# Mutating a minibinder against a PAS fold-3 domain protein

The target was a PAS fold-3 domain-containing protein from Limoniibacter endophyticus, and the starting design was a 63-residue minibinder.

Target sequence: MWTKSAGANMRTAFKELTQLRTAEQYLEPGFFSWDLAQGKIYADGNTADIFGHDLSLSASGLSLEHYLDRVHPEHRGRMARSIADTLMHGVPYHETYPVQRGDDFYHDVTVIGRCFRTTEGVPLHCSGVVIPHAEDRKDTDQILVHCLAVYDLAITSGNERLANQMLAVLASVNDMSAATGRLQ

Starting design: MDLEKIKEAIEAVKDSKPGFIKSLFYVLKMSVIDENKDDPESAKLLRVGESKSADEAIKILEE

A model of the two together, with the target as the first chain:
């Protein structure tokens, strides 16, 4: 017998899985340009999402402090040294560190960059890419995300048999929540 | 970090890039702020990172 509380549990489970899928889609690689003369880092929307910065502020330029403040405290010293080495010696920057988007959770981010220099070796600006790593997830969450992708493709391609098979798989993955939330 | 190389880098850019100097001082400060406050080299780099000018930082590095 279906109950109203069982339906709320099913909706909550789907919301959580949708949020995980959406978060992964929105954390795509980003780009930045650092104007060393002004001391401002200009960044695109993907980089703003990765660091949890306001989009318009990121686009109009933030100081390096705003980015280092989002790096896990245990890694800030190492990052600062690597940035100093890049500024002083012209080595390409390539570092991975945990970044917090303004909540209590950190995700690994790889930053690759280099400085454009004068013929005298003085840095003018630096540019690079910010590559977010997918967070480790429960195997069930990853299975559900991939199953949803296959189901969407089956529907779009008109493969009714595959779509029905994937629907059965999706029901199995949600069995605990679906058993309590299924309307009969 | 090599203090003499840091002094050379600051001398090379002291007259041309105030935004660069500010960024360099910030990362020098942050590289040592939590590690070795009793270490004389770390204390000196902290003072350099807190400097208001390249000339002040150079004087600290020459002490």
């Amino acid at each position: 017998m279906w109950t109203k509380s069982a339906g709320a549990n099913m909706r909550t489970a789907f919301k959580e899985l949708t949020q995980l899928r959406t978060a992964e889609q929105y954390l795509e690689p980003g780009f930045f340009s650092w104007d060393l003369a002004q001391g401002k880092i200009y960044a695109d929307g993907n980089t703003a999402d990765i660091f949890g910065h306001d989009l318009s502020l990121s686009a109009s330029g933030l100081s390096l402090e705003h980015y280092l403040d989002r790096v896990h405290p245990e890694h800030r010293g190492r990052m600062a040294r690597s940035i100093a080495d890049t500024l002083m010696h012209g080595v390409p920057y390539h570092e991975t560190y945990p970044v917090q988007r303004g909540d209590d959770f950190y995700h690994d981010v790889t930053v690759i960059g280099r400085c454009f220099r004068t013929t005298e070796g003085v840095p003018l600006h630096c540019s690079g890419v910010v590559i977010p790593h997918a967070e480790d997830r429960k195997d069930t969450d990853q299975i559900l995300v991939h199953c949803l992708a296959v189901y969407d493709l089956a529907i779009t391609s008109g493969n009714e048999r595959l779509a029905n098979q994937m629907l059965a798989v999706l029901a199995s993955v949600n069995d605990m929540s679906a058993a309590t939330g299924r309307l009969q | 970090m090599d203090l003499e190389k840091i002094k050379e880098a600051i001398e090379a850019v002291k007259d041309s890039k105030p935004g660069f100097i500010k960024s360099l001082f910030y990362v020098l400060k942050m590289s040592v702020i939590d590690e070795n406050k009793d270490d004389p080299e770390s204390a000196k780099l902290l003072r350099v990172g807190e400097s208001k000018s390249a000339d002040e930082a150079i004087k600290i590095l020459e002490e």

All structures and effects described here were computed, and none was measured.

The binder sat on the target mainly through its second helix. There, Gly19 and Phe20 met the target loop bearing Leu36 and Ala37, while Leu24, Tyr26, Val27, Met30 and Ser31 lay against the target's helical surface. Ile6 of the first helix touched target Met88, Val13 and Lys17 reached target Val122, and Glu35 formed a salt bridge with target Arg81. Each mutant was made from the running best and compared with it.

## 1. Lysine in place of Phe20

Phe20, in the binder's second helix, lay against target Leu36, Leu87 and Pro123 and formed a backbone hydrogen bond with Leu36. Lysine here was predicted to be harmful to binding. The mutant could not be placed reliably on the target, probably because a charged, flexible chain suits this nonpolar patch less well than an aromatic ring.

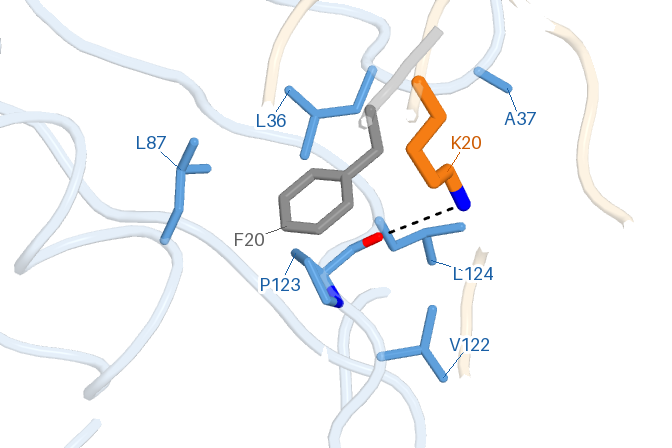
Lysine (orange) in place of Phe20 (gray), with target residues in blue, including Leu36, Leu87 and Pro123. These views use one predicted model apiece and draw its polar contacts as dashes; the discussion ignores those that don't recur across predictions.

## 2. Phenylalanine in place of Tyr26

The binder's Tyr26 rested on target Leu64, Glu65 and Leu68. Phenylalanine, the same ring without its hydroxyl, was predicted to be detrimental to binding. No dependable binding arrangement emerged. The hydroxyl may suit a surface that is partly polar, although no specific hydrogen bond was identified.

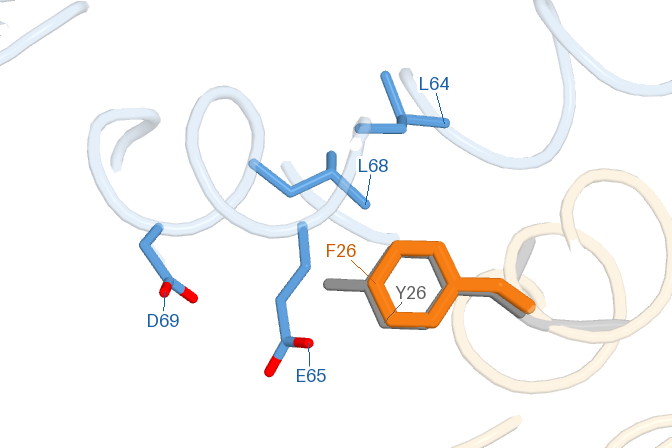
Phenylalanine in place of Tyr26, with target Leu64, Glu65, Leu68 and Asp69.

## 3. Glycine in place of Leu28

Leu28, in the binder's second helix, only grazed target Ala84. With glycine there, predicted affinity was severely compromised. The mutant's position on the target was uncertain, and so small a contact does not explain the loss. Leucine may instead support the binder's own fold.

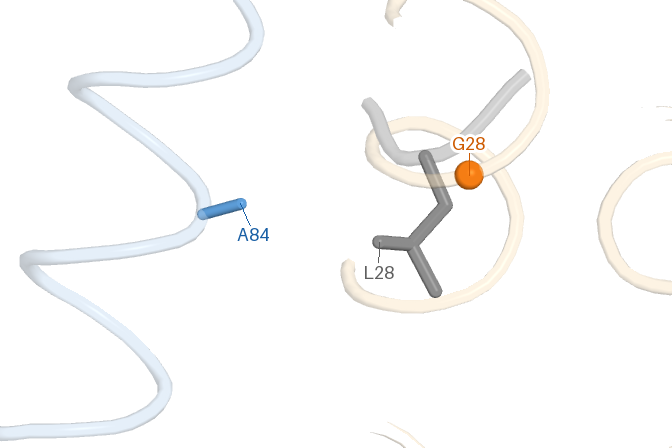
Glycine in place of Leu28, laid onto the earlier design's pose, with target Ala84.

## 4. Glutamine in place of Lys17

Lys17, in the loop between the binder's first two helices, leaned on target Val122. In terms of predicted binding, glutamine was a large improvement over the running best. It brushed target Leu36, Ala37, Val122, Pro123 and Leu124, and binder Lys5 gained a contact with target His89. These light contacts hardly account for the gain, but a neutral side chain may be easier to accommodate beside so many nonpolar residues. This mutant became the running best.

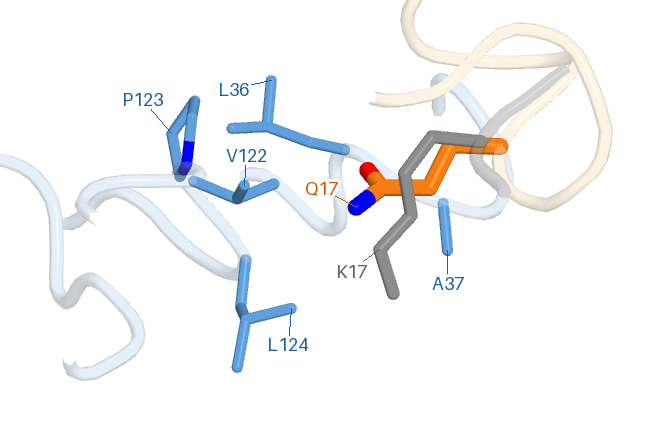
Glutamine in place of Lys17, with target Leu36, Ala37, Val122, Pro123 and Leu124.

## 5. Phenylalanine in place of Leu24

Leu24, in the binder's second helix, lay against target Met88. When phenylalanine was modeled there, the complex was destabilized. The ring kept the Met88 contact and also reached target Ala84, so wider contact brought no benefit. Leucine's shape probably fitted the space better.

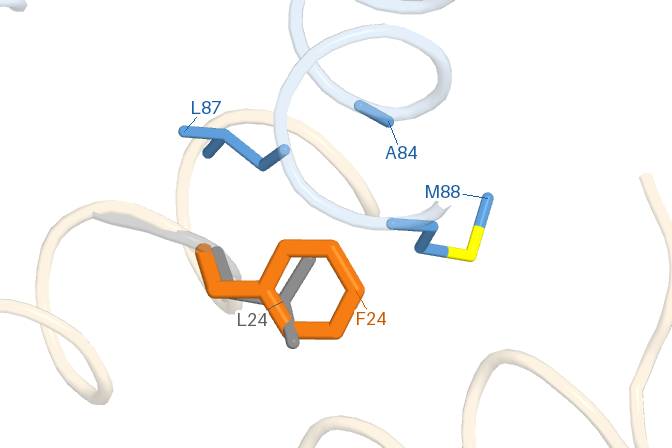
Phenylalanine in place of Leu24, with target Ala84, Leu87 and Met88.

## 6. Lysine in place of Ser23

Ser23, also in the binder's second helix, made faint contact with target Trp34 and Gly39. For predicted binding, lysine was very harmful. The mutant had no well-defined placement. Serine may have occupied a tight space with no room for a long, charged side chain.

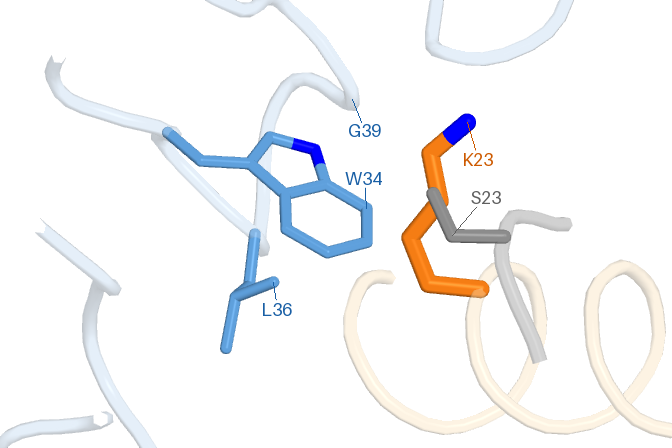
Lysine in place of Ser23, with target Trp34, Leu36 and Gly39.

## 7. Glutamine in place of Leu28

This mutation put a polar side chain of similar size where the binder's Leu28 skimmed target Ala84. Glutamine was predicted to be strongly detrimental to binding. As with glycine, the complex could not be modeled with confidence. Because glutamine is well suited to helices, the two results suggested a need for leucine's nonpolar bulk, perhaps to hold the binder in shape.

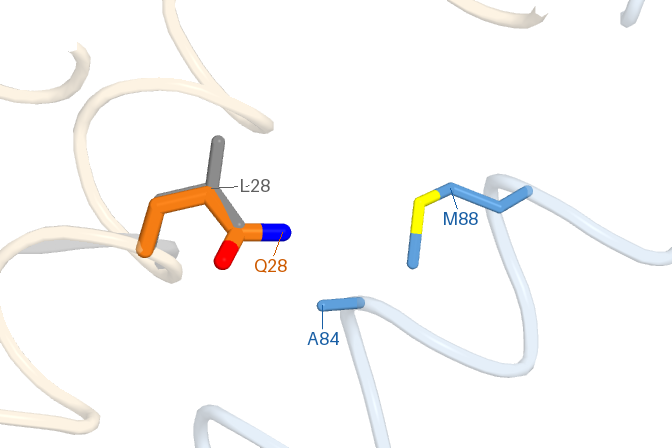
Glutamine in place of Leu28, with target Ala84 and Met88.

## 8. Glutamate in place of Tyr26

Here an acid replaced the binder ring that covered target Leu64, Glu65 and Leu68. Predicted affinity was badly compromised. Glu26 sat close to the like charge of target Glu65, and a new contact between binder Ala9 and target Met88 did not compensate. Repulsion probably added to the cost of losing tyrosine's fit against the two leucines.

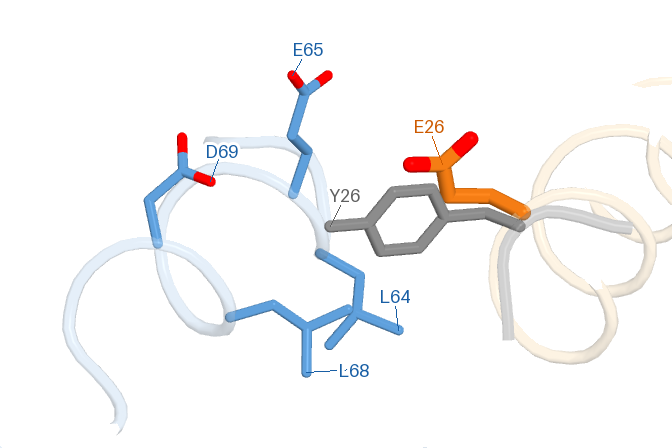
Glutamate in place of Tyr26, with target Leu64, Glu65, Leu68 and Asp69.

## 9. Phenylalanine in place of Val27

Val27, in the binder's second helix, nestled against target Ala80, Ile83 and Ala84. In terms of predicted binding, phenylalanine was a large step backward. The ring kept those partners and added target Trp34 and Leu64, while binder Ala9 reached Met88 and binder Leu24 reached Ala84. However, binder Tyr26 lost Leu64, Lys5 lost His89, and Ser31 lost a hydrogen bond to Arg81 involving the backbone. The ring was probably too large, displacing its neighbors as it wedged in.

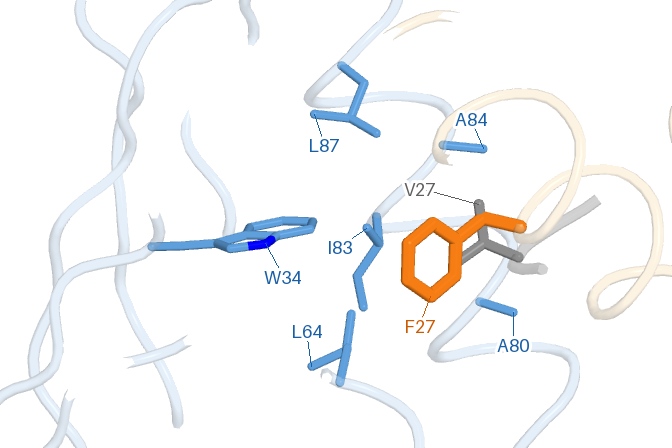
Phenylalanine in place of Val27, with target Trp34, Leu64, Ala80, Ile83, Ala84 and Leu87.

## 10. Valine in place of Gly19

Gly19, early in the binder's second helix, formed a backbone hydrogen bond with target Ala37. When valine was modeled there, the complex was stabilized. Val19 settled against target Ala37 and Gln38, although the backbone bonds from binder positions 19 and 20 both disappeared. The added side-chain contact apparently outweighed them. Val19 joined Gln17 in the running best.

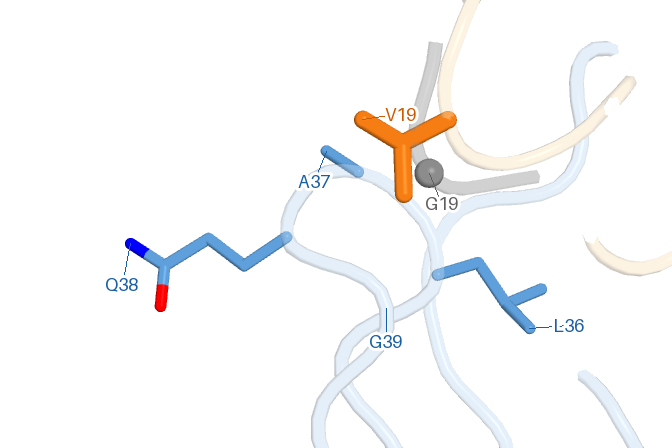
Valine in place of Gly19, with target Leu36, Ala37, Gln38 and Gly39.

## 11. Methionine in place of Ala9

Ala9, in the binder's first helix, only just reached target Met88. Methionine was predicted to be beneficial for binding. It contacted both Met88 and Pro123 of the target, while binder Gln17 lost contact with Val122 and binder Val27 with Ala80. The long, flexible side chain probably filled a nonpolar gap that alanine had left open. Met9 was carried forward with Gln17 and Val19.

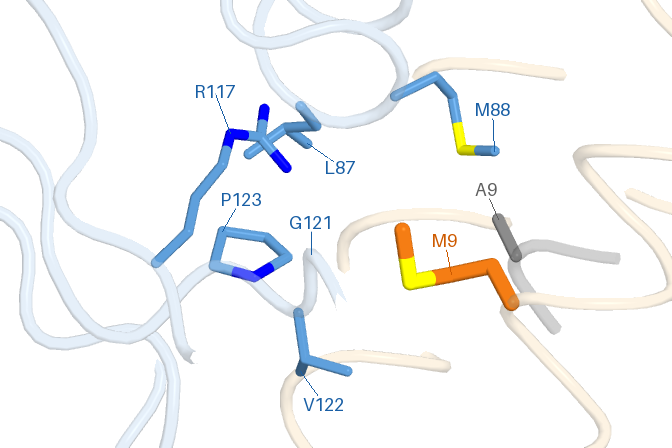
Methionine in place of Ala9, with target residues including Leu87, Met88, Val122 and Pro123.

## 12. Tyrosine in place of Ser31

Ser31, farther along the binder's second helix, sat against target Ala80 and Arg81. Applied to this binder, tyrosine was predicted to be highly detrimental to binding. No reliable complex was obtained. The helices probably approached too closely here to admit a ring.

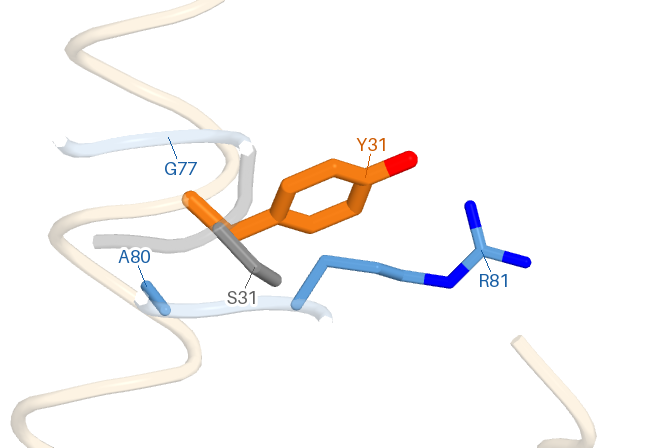
Tyrosine in place of Ser31, with target Gly77, Ala80 and Arg81.

## 13. Glutamine in place of Lys5

Lys5, in the binder's first helix, lay along target Met88 and His89. With glutamine there, predicted affinity was essentially unaltered. Gln5 formed a hydrogen bond to His89, which may simply have offset the lost lysine contacts. The running best kept Lys5.

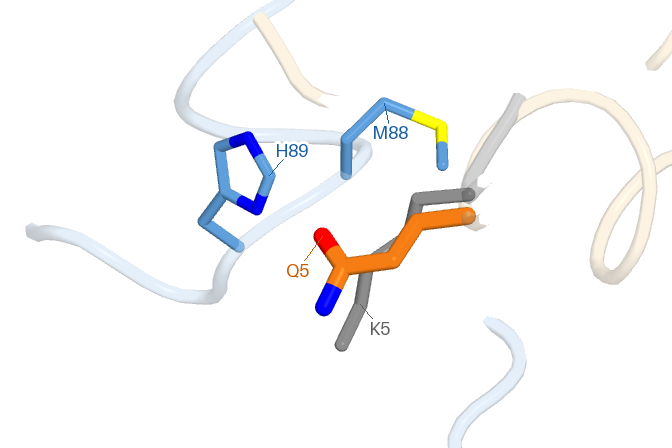
Glutamine in place of Lys5, with target Met88 and His89.

## 14. Glycine in place of Tyr26

This mutation removed the binder side chain that spanned target Leu64, Glu65 and Leu68. In terms of predicted binding, it fell far behind the running best. Gly26 made no lasting contact with the target. Binder Met30 shifted from target Leu68 to Arg76 and Ala80, and binder Val27 regained Ala80. Together with the phenylalanine and glutamate mutants, this suggested that the whole tyrosine, ring and hydroxyl, helped to seat the helix.

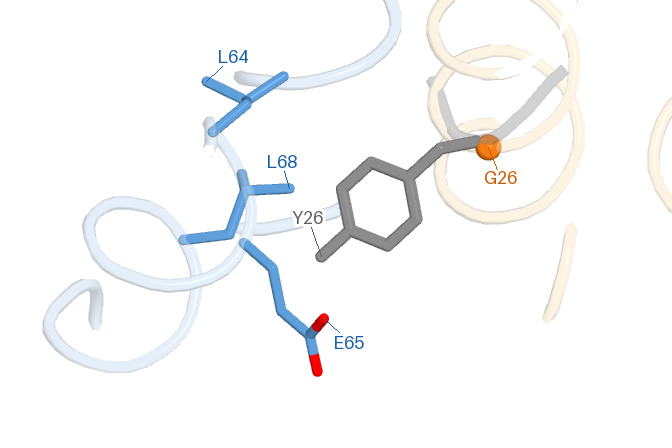
Glycine in place of Tyr26, with target Leu64, Glu65 and Leu68.

## 15. Alanine in place of Leu24

Alanine shortened the side chain with which binder Leu24 pressed against target Met88. When this mutation was modeled, the complex was greatly destabilized. Ala24 scarcely reached Met88 and probably left a gap. Since phenylalanine had also fared worse, the site seemed to favor a nonpolar side chain of leucine's size.

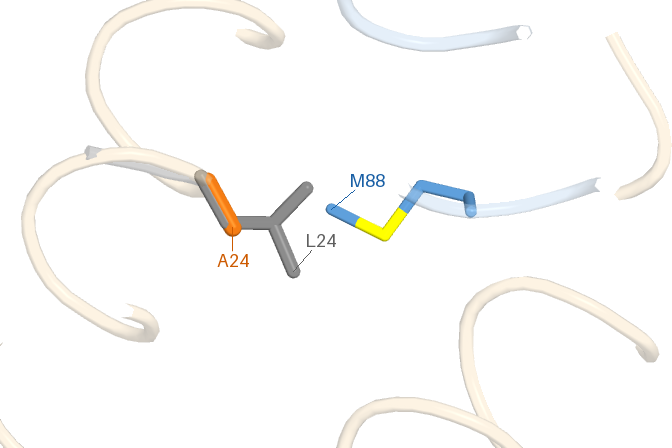
Alanine in place of Leu24, with target Met88.

## 16. Phenylalanine in place of Lys5

Here an aromatic ring replaced binder Lys5 beside target Met88 and His89. The mutation was predicted to be harmful to binding. Phe5 touched the same two residues, so the contacts did not explain the decline. Given that glutamine was tolerated, this position may prefer a flexible side chain with a polar tip.

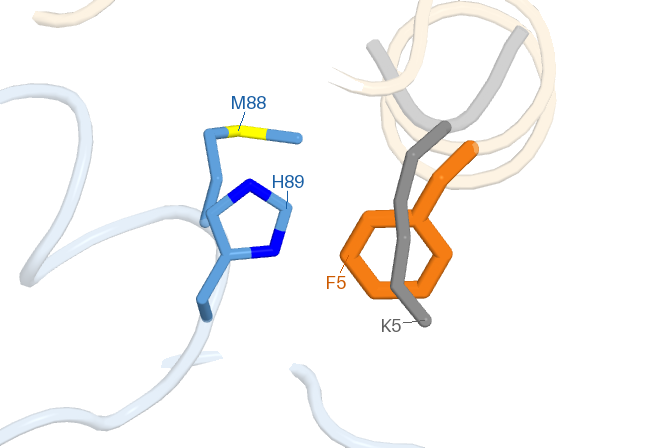
Phenylalanine in place of Lys5, with target Met88 and His89.

## 17. Glutamine in place of Ser31

Glutamine lengthened the polar side chain that binder Ser31 presented to target Ala80 and Arg81. It was predicted to be strongly detrimental to binding. As with tyrosine, the binder's placement became uncertain. That a flexible side chain and a rigid one both fared so poorly pointed to size as the likely limit.

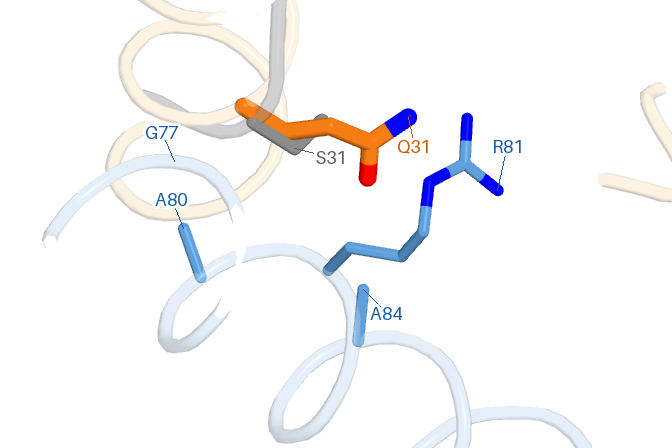
Glutamine in place of Ser31, with target Gly77, Ala80, Arg81 and Ala84.

## The final design

The best design overall was mutant 11, with methionine in place of Ala9, glutamine in place of Lys17 and valine in place of Gly19. It was predicted to bind far better than the starting design, and its interface was modeled with confidence.

Final sequence: MDLEKIKEMIEAVKDSQPVFIKSLFYVLKMSVIDENKDDPESAKLLRVGESKSADEAIKILEE

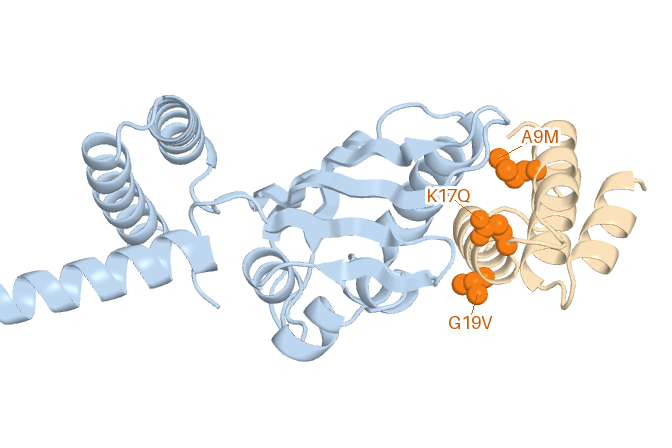
The whole final complex, with the target pale blue, the binder pale orange and the side chains that differ from the start as orange spheres.

## What this target wants from a binder

The predictions favored a closely fitted, largely nonpolar interface carried by the binder's second helix. The preferred residues were phenylalanine at 20 against target Leu36, Leu87 and Pro123; leucine at 24 against Met88; tyrosine at 26 across Leu64, Glu65 and Leu68; and compact valine at 27 against Ile83 and Ala84. Small serines were favored at binder positions 23 and 31, as was leucine at 28 despite its slight contact.

Around this core, the predicted gains came from neutral glutamine at binder position 17, valine at 19 against target Ala37 and Gln38, and methionine at 9 bridging target Met88 and Pro123. Position 5 accepted lysine or glutamine.

The predictions disfavored lysine at binder positions 20 and 23, an acid facing target Glu65, aromatic rings at 5, 24 and 27, larger side chains at 31, and trimming of the side chains at 24, 26 or 28. Added contact was favored where it appeared to fill vacant space, and disfavored where it appeared to disturb an existing fit.